A phenylalanine, set beside a tyrosine on one of the target's helices, was the most distinctive residue of this binding site. The target was a bacterial CBS domain-containing protein, and the binder was a helical minibinder of 64 residues. All structures and binding outcomes described here were predictions from modeled complexes, and none was measured.

Target sequence: MPTIRKIMKPDPITVGPEDSIQAVLELLIENRISGVPVVDADNSILGVLSEKDVLKVFYEPESDTVASIMTHDPTTVDIEAPLVDVVDCLMTHDFRRVLIHEKGKLVGLISRADIMPAILRSLLHRVG

Starting binder sequence: QKESETERFRRTAEKWFQKAIKEFPDDKEIKKIRRDFLSARSYVEMLLAAFLMQKRYRKLRKSR

The phenylalanine was the target's F58, which met F9 from the binder's first helix and A50 and Q54 from its third. Further residues of that third helix covered the target's hydrophobic I21, L25, L28 and I29, along with the polar Q22 and E51. Each candidate made one change to the baseline, meaning the best design up to that point.

The F51M variant looked like a better binder than the baseline in the prediction. On the binder's third helix, F51 had rested against the target's I21, Q22, L25 and V57. Methionine kept those neighbors and also reached the target's F58, although the binder's R58 stopped lying against the target's P61. A flexible hydrophobic chain may have followed this surface more closely than the rigid ring. F51M was carried forward.

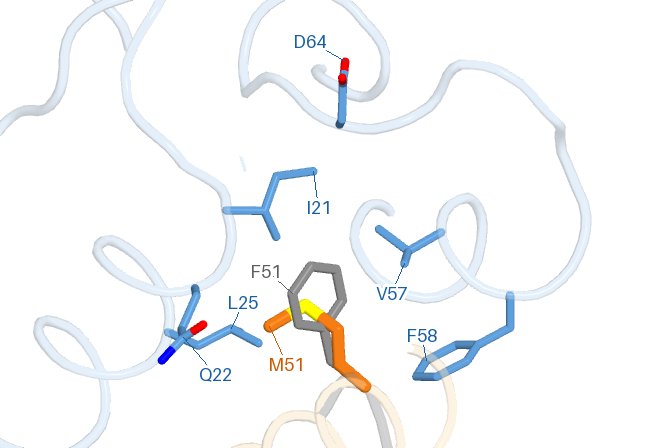
F51M near the target's I21, Q22, L25, V57 and F58, with the old side chain in gray, the new one in orange and target residues in blue. Only one of the repeated predictions is pictured each time, with dashes for its possible hydrogen bonds; the text goes by what most predictions agree on, which may be fewer bonds.

For W16Y, the predicted result was a large setback. From the binder's first helix, W16 lay against the target's F58 and Y59, whereas tyrosine made no lasting contact with the target. The broad double ring of tryptophan probably spanned a gap that a single ring could not.

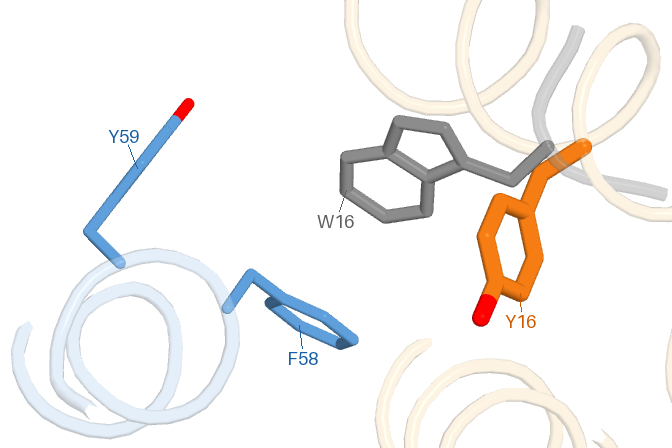
W16Y beside the target's F58 and Y59.

Following Q54F, the binder was predicted to bind much more weakly. The binder's Q54 had leaned on the target's F58, and with phenylalanine in its place the complex could not be modeled reliably. Pairing aromatic rings is often favorable, but there may have been too little room for it here.

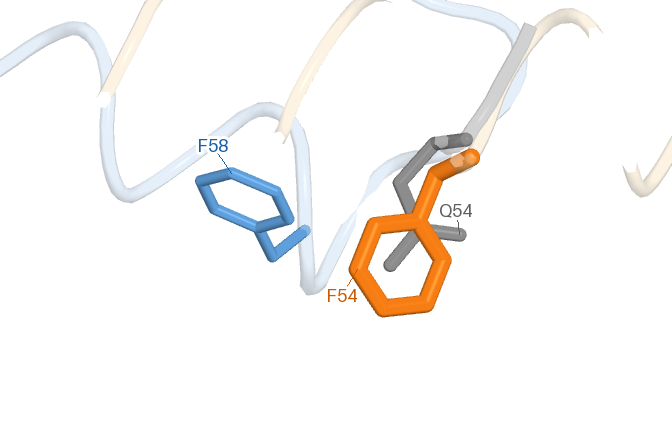
Q54F next to the target's F58.

The L52R variant came out as a far worse binder than the baseline in the model. L52, on the binder's third helix, only grazed the target's Q22, yet arginine left the binder without a dependable placement. So light a contact did not explain so large a loss.

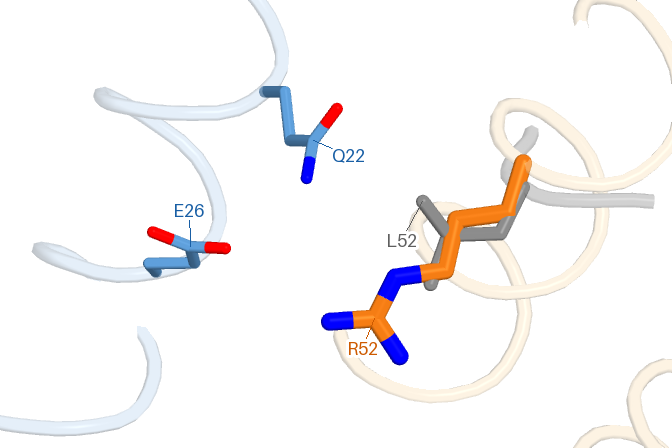
L52R with the target's Q22 and E26.

E45R amounted to a predicted setback. Glutamate and arginine at this third-helix position both touched the target's I29, and the binder's L47 even gained contact with the target's L55. The charge reversal may have been unfavorable, but the contacts offered no clear reason.

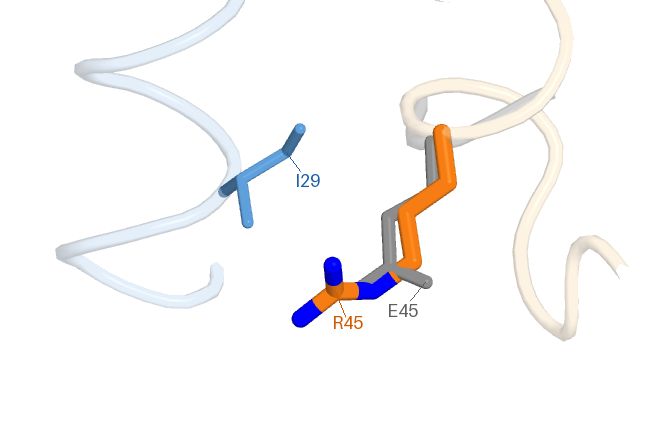
E45R alongside the target's I29.

After T12I, binding was expected to be much weaker. T12, on the binder's first helix, just brushed the target's Y59, and the isoleucine variant yielded no trustworthy arrangement of the two proteins. Added hydrophobicity near an aromatic residue did not help, for reasons the contacts left open.

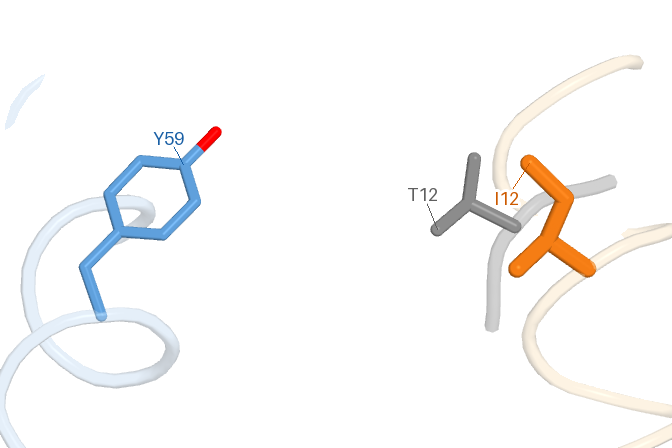
T12I near the target's Y59.

The Y43M variant appeared, by computation, to be a worse binder than the baseline. Methionine kept the tyrosine's contact with the target's E51, and the binder's E5 and L48 picked up the target's L55 and E26, respectively. However, the binder's M51 and Q54 both lost the target's F58, and its W16 lost Y59. Removing this ring from the third helix seemed to shift the binder away from the aromatic pair.

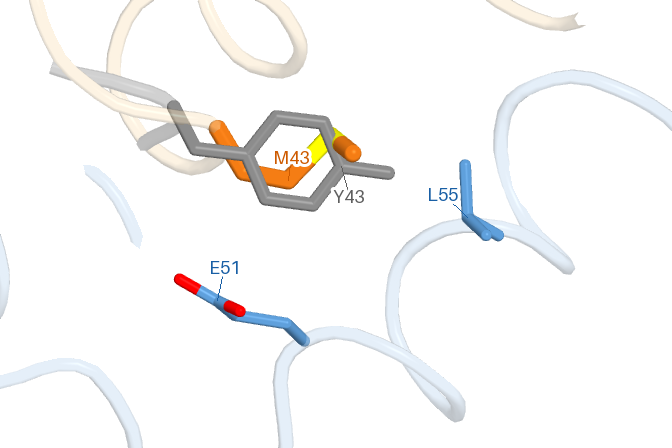
Y43M with the target's E51 and L55.

The computed verdict on L48D was a severe setback. L48, in the binder's third helix, covered the target's L25 and I29, and with aspartate no convincing complex emerged. A short, charged side chain would be expected to leave that hydrophobic surface poorly covered while paying a penalty for shedding water.

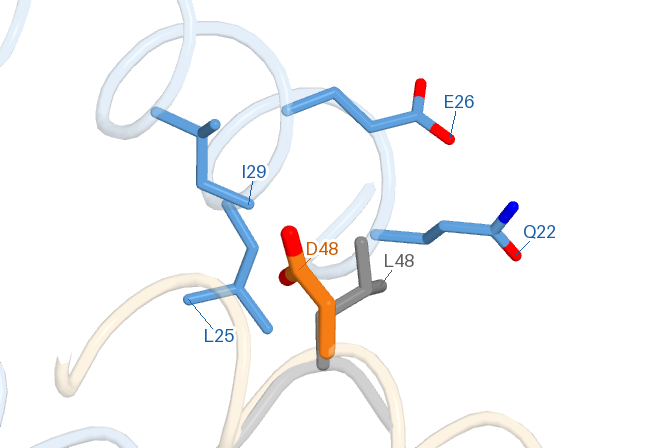
L48D, laid onto the earlier design's pose, with the target's Q22, L25, E26 and I29.

With W16F, the modeled binding was far weaker. Like tyrosine before it, phenylalanine failed to keep the tryptophan's hold on the target's F58 and Y59, and the binder's M51 lost F58 too. The binder's E5 and L47 gained the target's L55, and its Q54 formed a hydrogen bond to the backbone of F58, but these did not compensate. Both substitutions suggested that the position needed the reach of tryptophan.

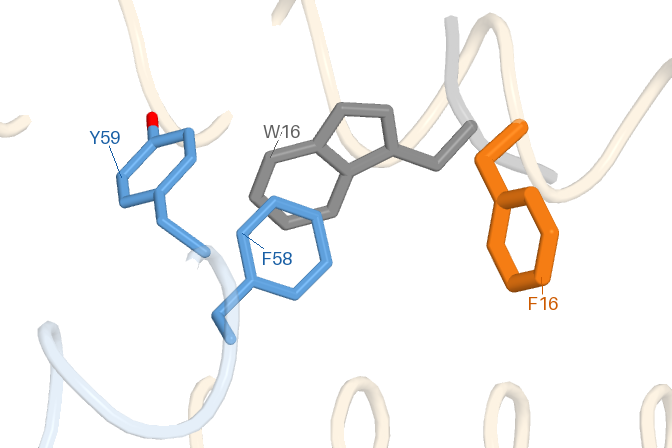
W16F beside the target's F58 and Y59.

The V44S variant looked like a better binder than the baseline when modeled. On the binder's third helix, V44 had touched the target's L25, L28, I29 and E51. Serine gave up L25 and L28 but hydrogen-bonded to E51 through both its side chain and its backbone, while the binder's L47 took up contact with L25. A smaller residue probably let the helix settle closer to the glutamate. V44S joined F51M in the baseline.

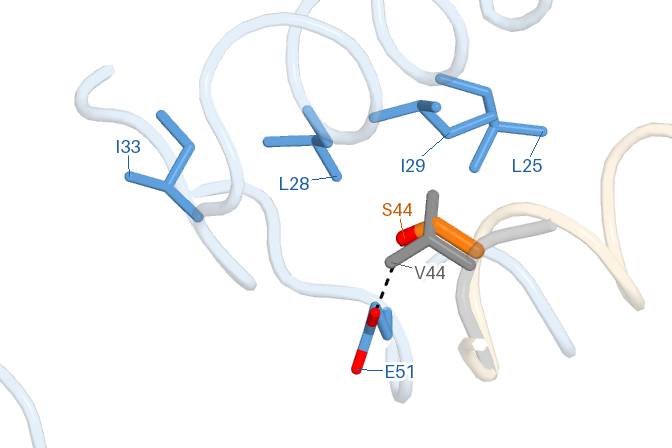
V44S among the target's L25, L28, I29, I33 and E51.

Q54Y was, in the prediction, a major setback. Tyrosine retained the glutamine's contact with the target's F58 and extended to P61, but the binder's M51 lost its own contact with F58. As with phenylalanine at this position, a bulky ring may have disturbed the fit of its neighbors.

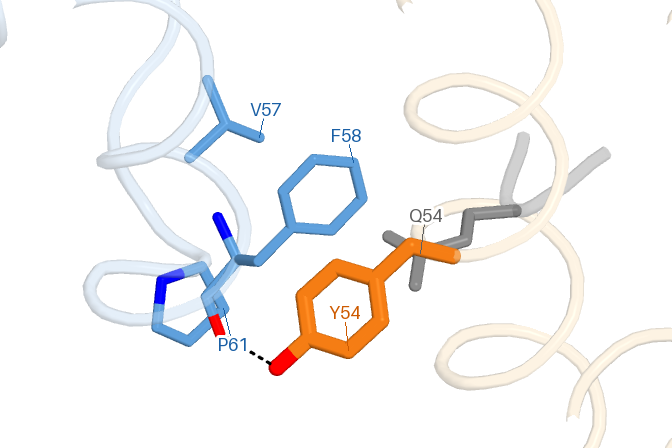
Q54Y with the target's V57, F58 and P61.

Following T12W, the binder was expected to bind more weakly. Where threonine had skimmed the target's Y59, tryptophan lay against F58, and the binder's W16 and Q54 both lost touch with that phenylalanine. The new ring apparently competed with existing partners. Neither larger hydrophobic residue had improved on threonine, though size alone could not explain why isoleucine fared worse.

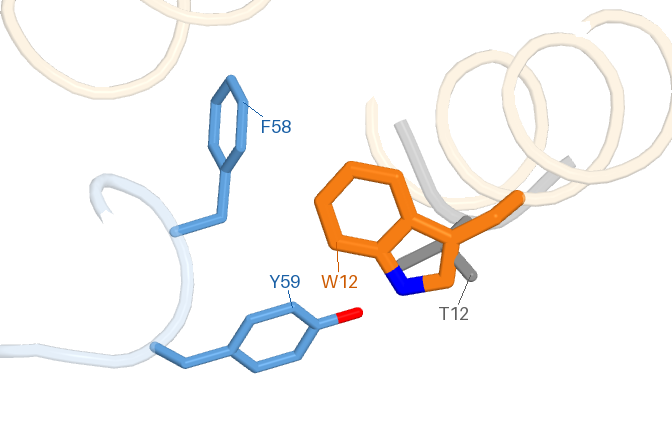
T12W near the target's F58 and Y59.

The S44A variant was modeled as neither a better nor a worse binder than the baseline. Alanine lost the side-chain hydrogen bond to the target's E51 but kept the backbone one, along with the contacts to I29 and E51. This suggested that serine's advantage over valine came mainly from its small size. Serine stayed in the baseline.

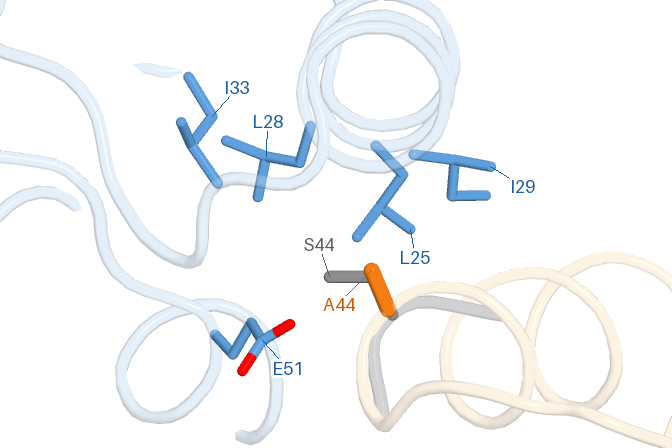
S44A among the target's L25, L28, I29, I33 and E51.

For S44Q, the computed outcome was a large setback. Glutamine still touched the target's I29, and its side chain hydrogen-bonded to E51 and to the backbone of I33. The binder's K55 also gained a hydrogen bond to the target's Q22. What disappeared was serine's snug contact with E51, including the bond from the binder's backbone. The longer side chain probably held the helix away, at a cost that new hydrogen bonds did not repay.

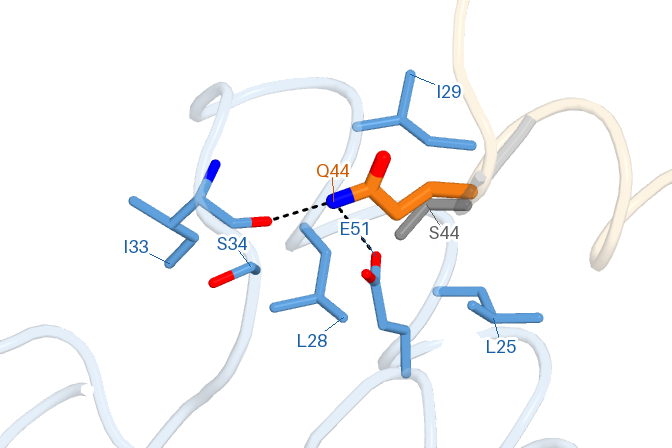
S44Q with the target's I29, I33, S34 and E51.

After M51Y, the binder was predicted to bind more strongly. Tyrosine kept the methionine's contacts with the target's I21, Q22 and F58, exchanged L25 for V57, and added a hydrogen bond to D64 in a target loop. The binder's L48 and L52 both settled against Q22, while its S44 fitted less closely against E51 but remained hydrogen-bonded to it. The original phenylalanine had no hydroxyl to offer D64 and had not reached F58, which may explain why this ring did better. M51Y was carried forward with V44S.

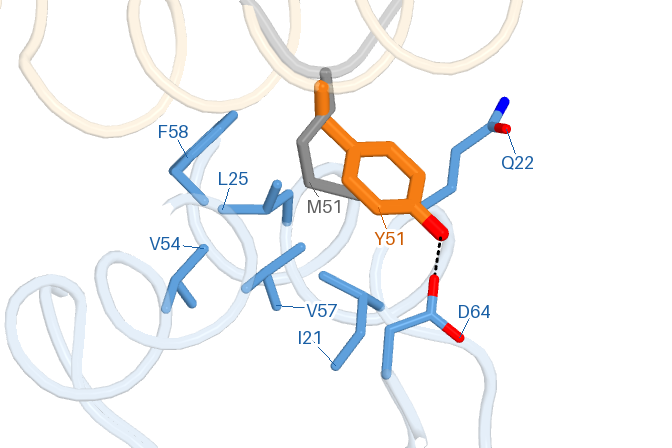
M51Y with the target's I21, Q22, L25, V57, F58 and D64.

The K2Y variant looked no better and no worse than the baseline in the model. In the loop at the binder's N-terminus, neither lysine nor tyrosine made sustained contact with the target, which fitted the neutral result. The binder's S44 regained its close contact with the target's E51 to no evident benefit, and the change was not kept.

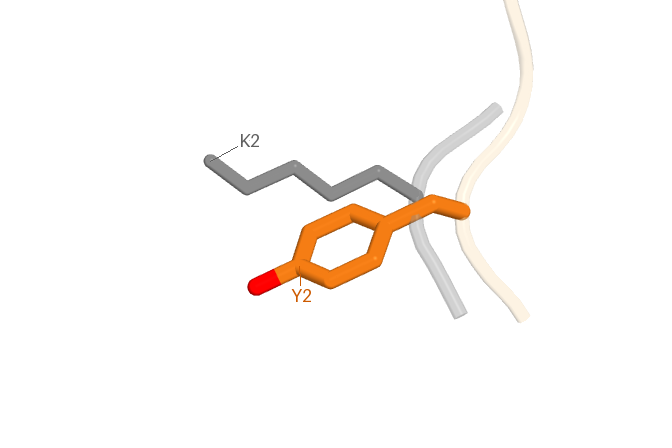
K2Y, with no target residue close enough to be drawn.

Q54A proved a large predicted setback. Alanine still touched the target's F58, and the binder's Y51 gained L25. However, the binder's W16 lost both F58 and Y59, and its L47 lost the target's V54. Since a smaller residue and two aromatic ones had all fared badly here, glutamine seemed to have the shape, and perhaps the polarity, that supported the surrounding interface.

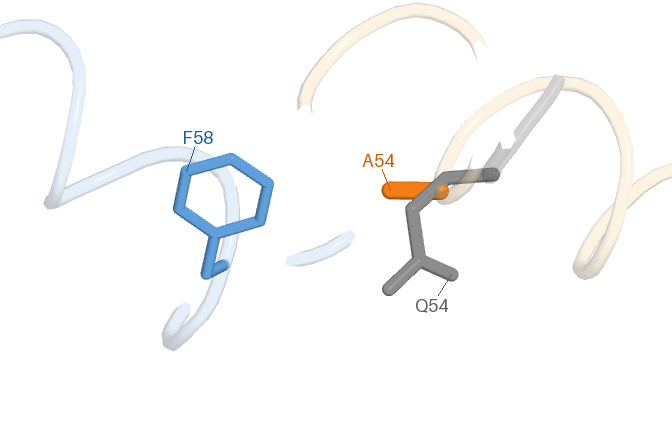
Q54A next to the target's F58.

Following S44A, this time in the baseline carrying Y51, the binder was expected to bind about as strongly as before. Alanine again gave up the side-chain hydrogen bond to the target's E51 while keeping the backbone bond and the contact with I29. It also sat closely against E51, and the binder's L48 lost the target's Q22. The hydroxyl once more appeared dispensable, and the baseline remained unchanged.

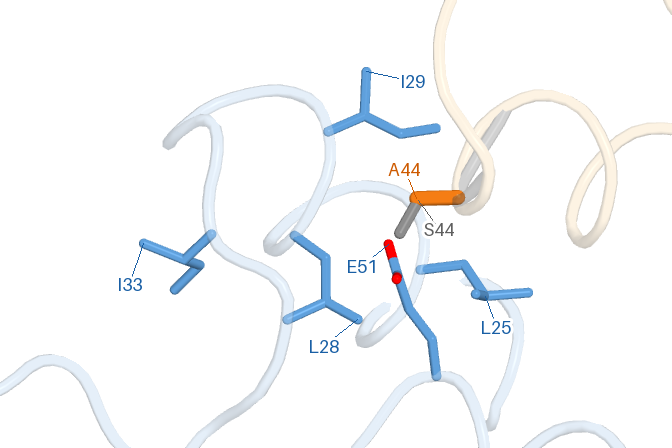
S44A with the target's L25, L28, I29, I33 and E51 around it.

The best design overall differed from the start by V44S and F51Y, the latter reached by way of methionine. It was predicted to be a far better binder than the starting design, and its interface was modeled with confidence.

Final binder sequence: QKESETERFRRTAEKWFQKAIKEFPDDKEIKKIRRDFLSARSYSEMLLAAYLMQKRYRKLRKSR

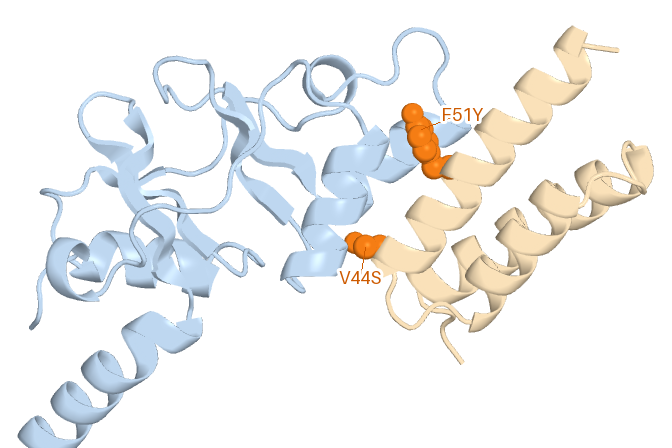
The whole final complex, with the target in pale blue, the binder in pale orange and the side chains that differ from the start as orange spheres.

The predictions favored a binder that enclosed the target's F58 from two helices, using F9, W16, A50, Y51 and Q54. Binder position 16 needed the breadth of tryptophan to cover both F58 and Y59, and position 54 did best with glutamine. At position 51 the preferred residue was tyrosine, whose ring met hydrophobic surface while its hydroxyl could reach the target's D64. The target's L25 and I29 called for hydrophobic cover, supplied by the binder's L48 with help from L47. Opposite the target's E51, the models favored tyrosine at binder position 43 and a small residue, serine or alanine, at position 44, where the backbone could form a hydrogen bond.

The same predictions argued against smaller rings at binder position 16, larger hydrophobic residues at 12, aromatic residues or alanine at 54, and a long side chain at 44. They also disfavored aspartate at 48 and arginine at 45 or 52. New contacts were often of no predicted benefit when they came at the expense of the existing fit around the target's F58 or E51.